Substitutions in a minibinder against a histidine phosphatase family protein

The target is a histidine phosphatase family protein from Hyphomicrobiales.

Target sequence: MRHGETDWNRERRLQGRMDIPLNALGEEQARAIGKRLSTILGDPDGMAFHVSPLIRARQTMTAVLDALGLPDDTARADDRLCEIDFGTWEGRCWPELNAHGIDRDADPEGYHAWRPDRGESYADATIRVADWLATLDRPAVVVAHGGIGRIVRGLSLGLAPAEIVGLSVSQWRFFRLAEGGIEWFDARPDRA

Starting binder sequence: DRFERIRERFYRAFLREFEARDDFSRKSARKFLRRIERILSRIEKFLDRLESGRLSVYILEAAR

Here is the predicted structure of the unmutated complex.
Amino acid sequence: MRHGETDWNRERRLQGRMDIPLNALGEEQARAIGKRLSTILGDPDGMAFHVSPLIRARQTMTAVLDALGLPDDTARADDRLCEIDFGTWEGRCWPELNAHGIDRDADPEGYHAWRPDRGESYADATIRVADWLATLDRPAVVVAHGGIGRIVRGLSLGLAPAEIVGLSVSQWRFFRLAEGGIEWFDARPDRA
Amino acid sequence: DRFERIRERFYRAFLREFEARDDFSRKSARKFLRRIERILSRIEKFLDRLESGRLSVYILEAAR
Repeated sequence: MRHGETDWNRERRLQGRMDIPLNALGEEQARAIGKRLSTILGDPDGMAFHVSPLIRARQTMTAVLDALGLPDDTARADDRLCEIDFGTWEGRCWPELNAHGIDRDADPEGYHAWRPDRGESYADATIRVADWLATLDRPAVVVAHGGIGRIVRGLSLGLAPAEIVGLSVSQWRFFRLAEGGIEWFDARPDRA
Repeated sequence: DRFERIRERFYRAFLREFEARDDFSRKSARKFLRRIERILSRIEKFLDRLESGRLSVYILEAAR
């Protein structure tokens, strides 16, 4: 877990399905990711592009497609890529969860199984992500969310529920799943 | 191997659910097990394609 990300993640509120657009920093991060990916891919011909229907994911995919010189309608939205639905807990912070006995650090397996009222658990979301993964039959670029990225990594590595919920996230990095495992890429701009 | 670890964890989760619920009938248990088996088959297909070297997937996470 990276030092700065740990502090930032502890203060983060549960957003889930709240359909909030990228802020200015998020737009910068999306452009950086698109630029980095374009240098890695070269010719994107024959690749599939999948995106979560949430606006922040669609905005990120737009930046990627722009960097690749592809039309906005190249990507297909898929509801199975939506962030975990935290239901009535959306917008709450960790102290509020802890006060109700939900503690990812103390009981990561319980957190994985915890289903927020009118929402879904990580266990529930794993089902729809597995369904979606089975549809992939050619090289792909996918824009989703932190919870989905954790699940995808966990399934590809055979991780336990406790390990999955503890995986780090980073708005400046992305990863590739391929033969031989996971490769990480850092899109943070060079210092000037 | 990775798939066998995933498979074992899914069945362990099934057994926990079965043992924890007073109202978990034999009919609902069979339905849930068939769902688990379908999902494991899908994960196996994905992992096979990944290990064949013909599938690569870039995962990008939307910023906030």

All structures and binding outcomes here are computed predictions, not measurements.

In trial 1, R35E+Y58R is predicted to make the binder far less sticky than the starting design, which remains the baseline, meaning the best design so far. Binder Y58, on a strand, rests against a largely hydrophobic patch that includes target L37, I40, L41, F174 and F185. Arginine keeps the backbone hydrogen bonds but loses much of this packing and puts a positive charge beside target R176. That probably hurts, although R35E also gives up contact with target I127.

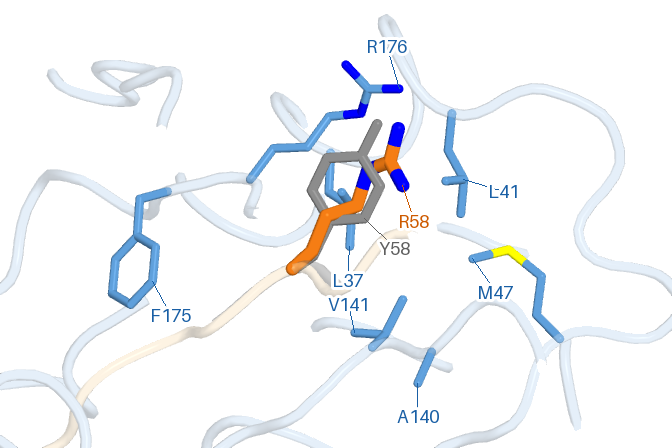
Y58R, with the old side chain in gray, the new one in orange, and target residues including L41, V141 and R176 in blue. In every panel, a dashed line is a polar contact in that particular model; the discussion ignores those that don't recur across predictions.

Trial 2 evaluates Y58L+R64G, and the modelled binding is looser than the baseline's. Leucine is still hydrophobic, but it no longer reaches target I40 or M47 and cannot make tyrosine's hydrogen bond to target R176. At the binder's tail, glycine leaves target R12 and only grazes other residues. Either substitution could be responsible.

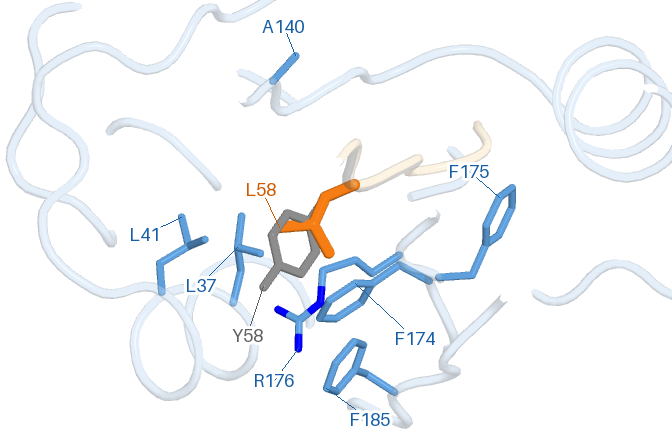
Y58L among target L37, L41, F174 and F185.

In trial 3, Y58F is predicted to leave binding about unchanged. Phenylalanine retains most of the packing, losing target M47 and the hydrogen bond to target R176. This single substitution suggests that the hydroxyl is dispensable while the ring fills the patch. The baseline keeps tyrosine.

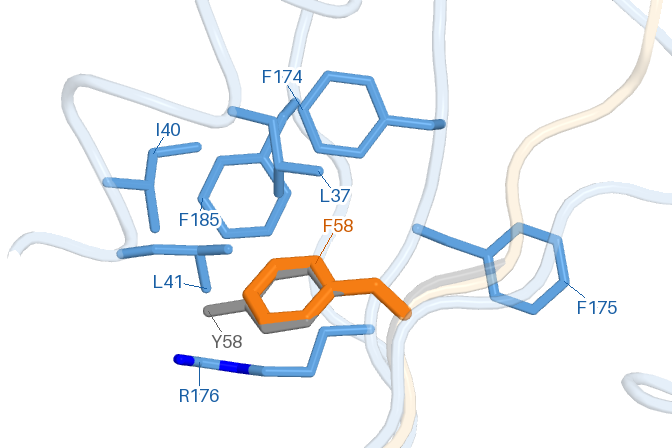
Y58F among target L37, I40, L41 and R176.

For L55I+I59A in trial 4, predicted binding stays about level. In the loop before the strand, binder I55 keeps target L136 and R138 and adds D137. Binder A59 loses target V142 and V152 but retains its backbone pairing with F175. A smaller side chain seems tolerable there, at least alongside L55I. Neither is carried forward.

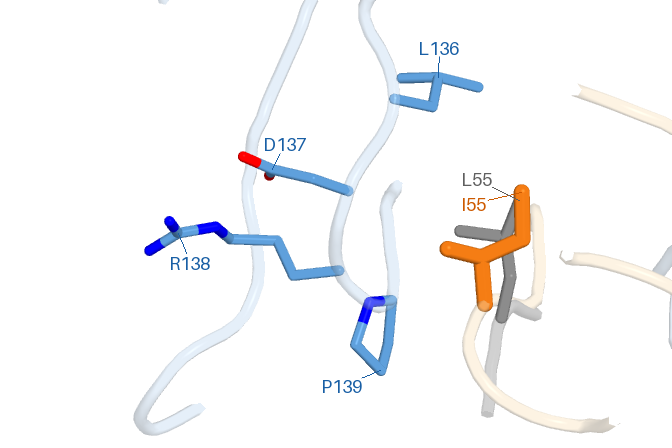
L55I beside target L136, D137, R138 and P139.

Once F46D is made in trial 5, the computed interaction is severely undermined. Binder F46, on the second helix, lies against target L133. The variant has no reliably modelled placement, so its contacts cannot be read. Replacing a hydrophobic ring with a small charged group probably costs packing and leaves a charge poorly hydrated.

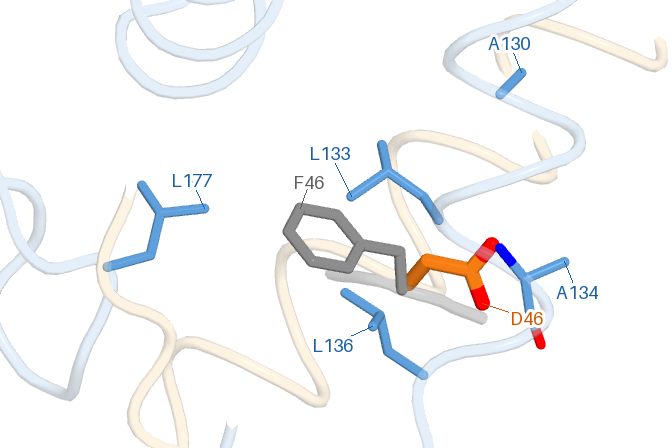
F46D with target A130, L133, A134 and L136.

In trial 6, R5W+A62N makes the binder less sticky in the prediction. On the first helix, W5 moves a hydrogen bond from the backbone of target L157 to that of L159, and touches target P161 and I164. Just past the strand, binder N62 meets target Q171 but loses R56, A57 and the backbone pairing with A144. That lost pairing may matter, though the two substitutions cannot be separated.

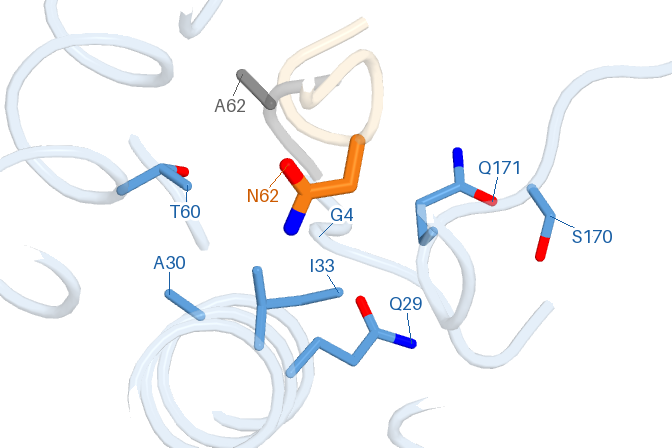
A62N near target Q29, T60 and Q171.

Trial 7 tests R42S+A62R, which is expected to bind about as tightly as the baseline. Binder S42 loses the salt bridge to target D131. Binder R62 gains a salt bridge to target E5 and a hydrogen bond to T60, while staying paired with A144. The changes may offset each other, or both may be minor. The baseline stands.

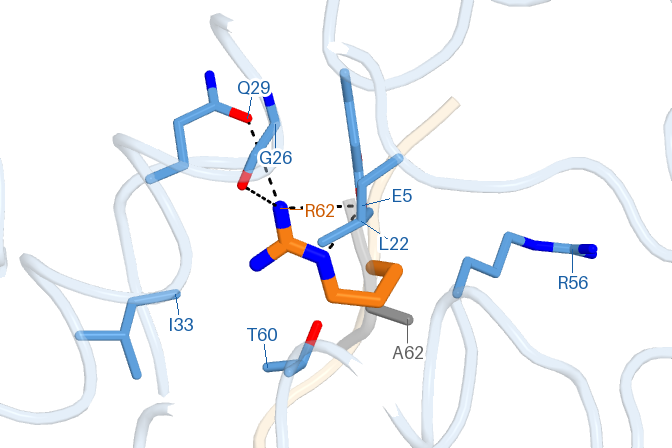
A62R near target E5, R56 and T60.

Against the baseline, R2E in trial 8 is predicted to give a similar binder. Binder R2 touches target S156 and L157 and hydrogen-bonds to the S156 backbone, whereas glutamate makes no lasting contact. These interactions at the start of the first helix appear to contribute little, and the substitution is not kept.

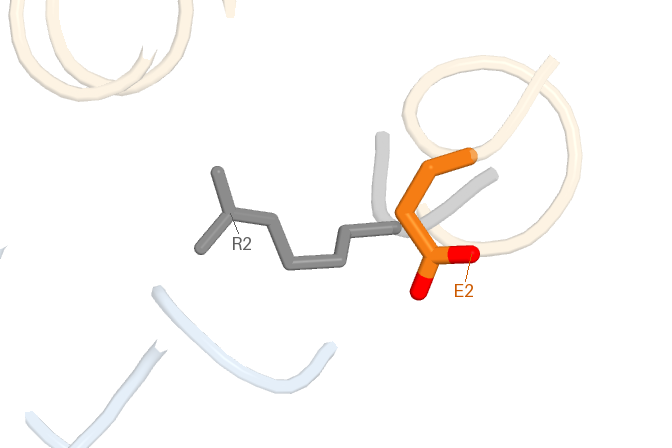
R2E, with the old binder laid onto the new pose and no target residue close enough to draw.

For R54L in trial 9, modelled binding persists essentially unchanged. Either side chain in this binder loop merely brushes target P139, which probably explains why removing the charge matters so little. The baseline is retained.

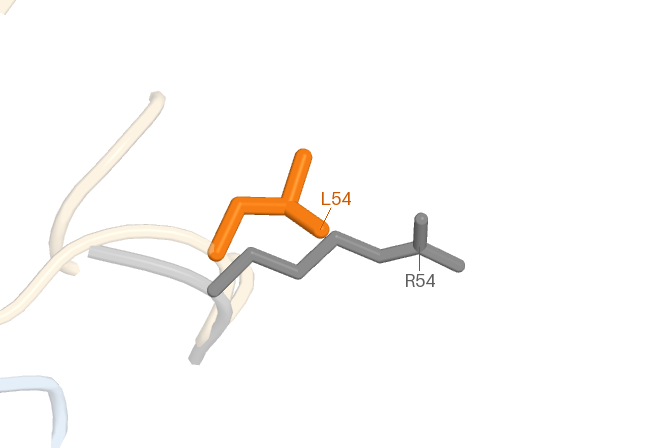
R54L, with no target residue near enough to draw.

With R9E+I43E in trial 10, the predicted interaction weakens. Binder E9 still touches target A160 but loses L159 and the hydrogen bond to the G158 backbone. Binder position 43 shifts from target A130 to L155, bringing a carboxylate against a nonpolar side chain, a plausible penalty. Binder E61 also loses its salt bridge to target R153, so several causes are possible.

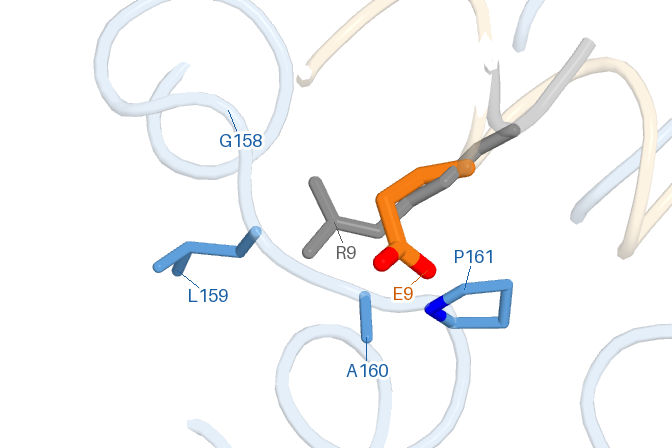
R9E beside target G158, L159, A160 and P161.

In trial 11, R42Q leaves the binder about as sticky as before in the prediction. Glutamine replaces the salt bridge to target D131 with a hydrogen bond and lies against target A130 and A134. Together with trial 7, this suggests that binder position 42 does not need a positive charge. The baseline keeps arginine.

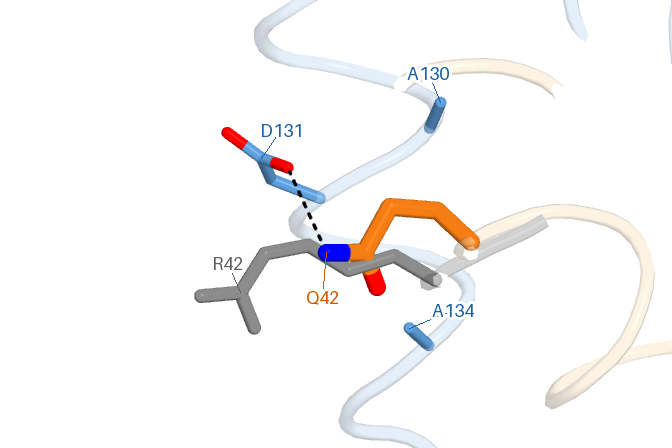
R42Q beside target A130, D131 and A134.

Trial 12 evaluates L50E, and the result is a predicted tighter binder. Like leucine, glutamate on the second helix contacts target L177 and A178 and keeps a backbone hydrogen bond with E179. It also adds hydrogen bonds to the backbone of target A178 and G180. A carboxylate suits a loop's exposed backbone NH groups, which probably explains the gain, although contacts along the binder's first helix also shift. L50E enters the baseline.

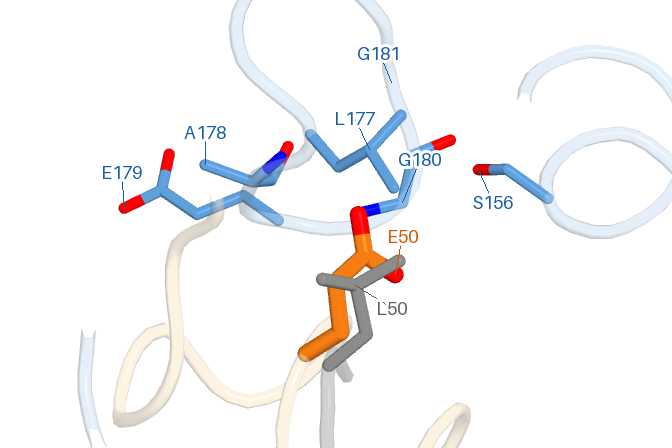
L50E beside target L177, A178, E179 and G180.

Against this new baseline, R9L+I43M in trial 13 is predicted to give a better binder. Binder R9 now touches target P161 and hydrogen-bonds to the L159 backbone; leucine keeps only the proline contact. Binder M43 meets target A130, L133 and A134, just as isoleucine does. These contacts do not clearly explain the gain, though elsewhere binder R12 forms a salt bridge with target E109. Both substitutions are carried forward.

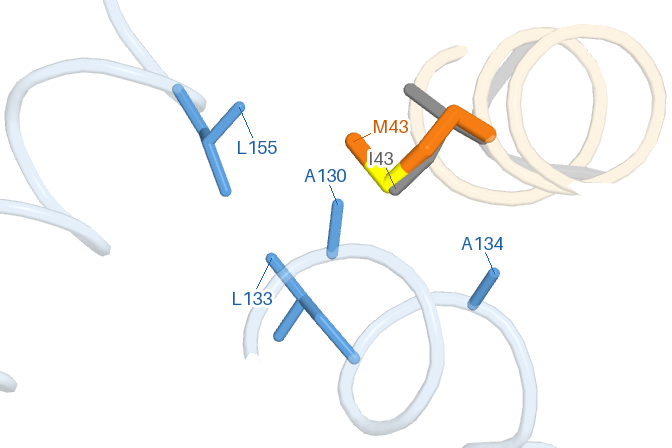
I43M among target A130, L133, A134 and L155.

For A20R+L55I in trial 14, computed binding improves. Binder A20 has no persistent contact, but arginine reaches the backbone of target A113 with a hydrogen bond and lies against target R115 despite their like charges. Binder I55 trades target P139 for D137. The first helix's added reach is a plausible cause, but neither substitution is tested alone. Both join the baseline.

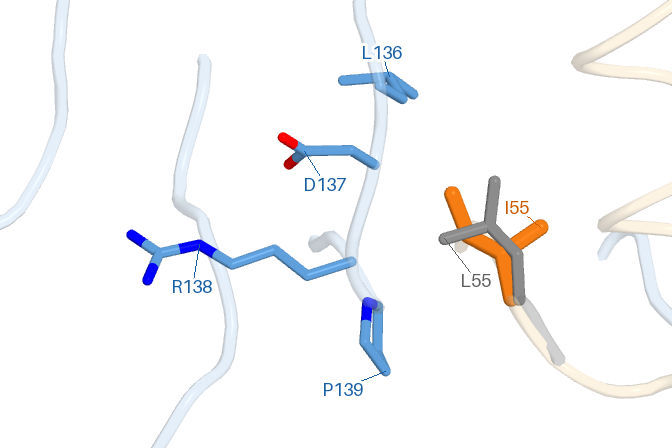
L55I next to target L136, D137, R138 and P139.

Once I55R+I59W is made in trial 15, the predicted interaction is greatly weakened. Binder R55 replaces packing against target L136 with a hydrogen bond to its backbone. Binder W59 keeps its old neighbors and adds others, including target W132, I148 and G149. More contacts need not mean a better fit: tryptophan may crowd this site, and binder R20, R49 and E50 each lose a hydrogen bond. I55R may share the blame.

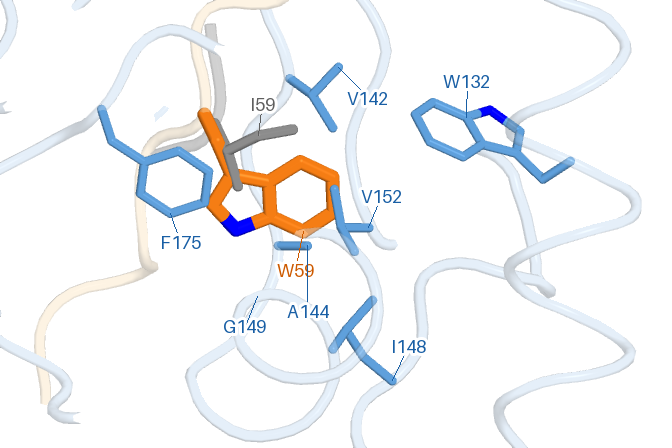
I59W among target W132, V142, I148, V152 and F175.

In trial 16, I39D+F46Y is predicted to render the binder far less sticky. In the baseline, binder I39 touches target A130 and D131, and binder F46 touches target L133 and L136. The variant cannot be placed with confidence. Aspartate may be repelled by target D131, and tyrosine's hydroxyl may fit poorly against the leucines, but both explanations are inferences.

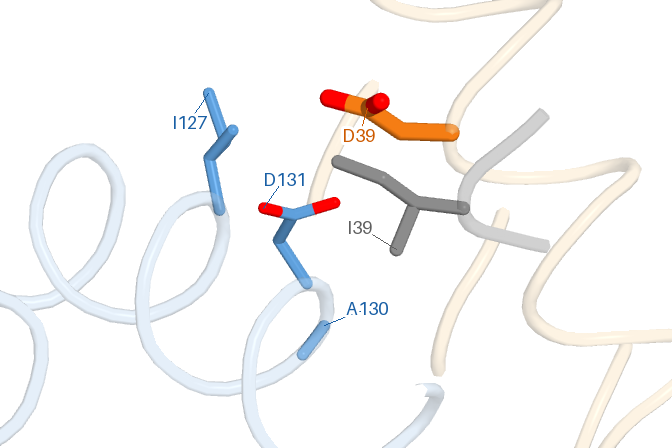
I39D with target I127, A130 and D131.

Trial 17 tests I6Q+I39M, and the modelled binding is far looser than the baseline's. Binder Q6 stays on target L155 and adds hydrogen bonds to the backbone of G154 and L159. Binder M39 leaves target D131 and reaches T126 and I127, while binder F10 loses its hold on target I127 and A130. The pair may disturb how the two helices sit together on the target, outweighing the new bonds.

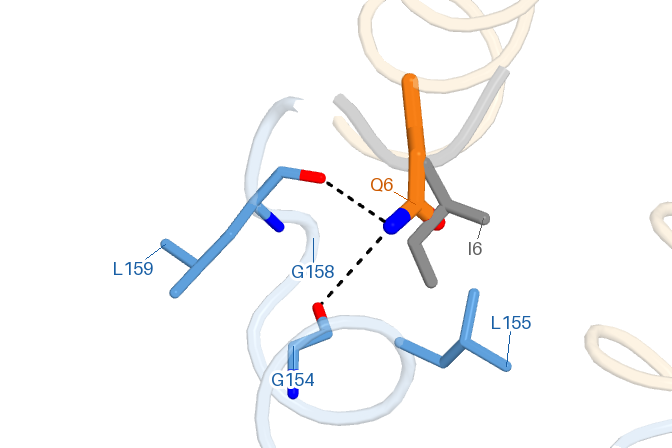
I6Q near target G154, L155, G158 and L159, with the old binder laid onto the new pose.

The best design overall is the baseline from trial 14, carrying R9L+A20R+I43M+L50E+L55I. It is predicted to bind far better than the starting design.

Final binder sequence: DRFERIRELFYRAFLREFERRDDFSRKSARKFLRRIERILSRMEKFLDREESGRISVYILEAAR

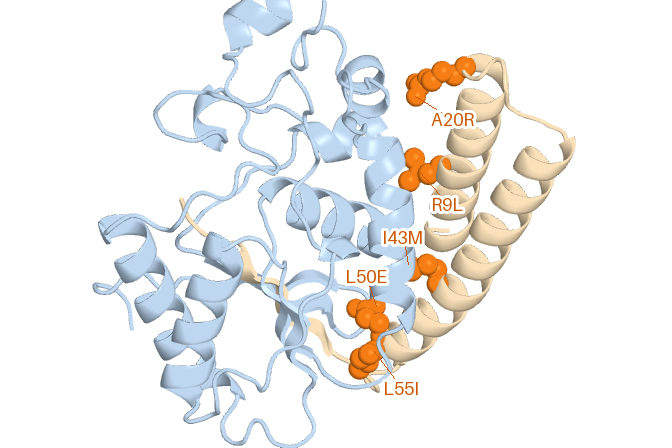
The final complex, with the target in pale blue, the binder in pale orange and the side chains that differ from the start as orange spheres.

The predictions favor a binder whose residues 56 to 62 pair through their backbone with target A140, V142 and A144 on one side and F175 and L177 on the other. Binder position 58 does best with an aromatic ring, either tyrosine or phenylalanine. Position 59 accommodates isoleucine or alanine, while the pair containing tryptophan fares badly.

On the binder's second helix, the predictions favor a hydrophobic face of I39, M43 and F46 against target A130, L133 and A134, followed by E50 to hydrogen-bond with the target loop from A178 to G180. L50E is the only gain traced to a single substitution; binder L9, R20, M43 and I55 are supported only as members of pairs. Binder positions 2, 42 and 54 tolerate the changes tried.

The predictions argue against aspartate at binder position 46 and, less certainly because they come in pairs, against acidic residues at 39 or 43, arginine at 58, and changes that break the backbone pairing at 62 or displace binder F10.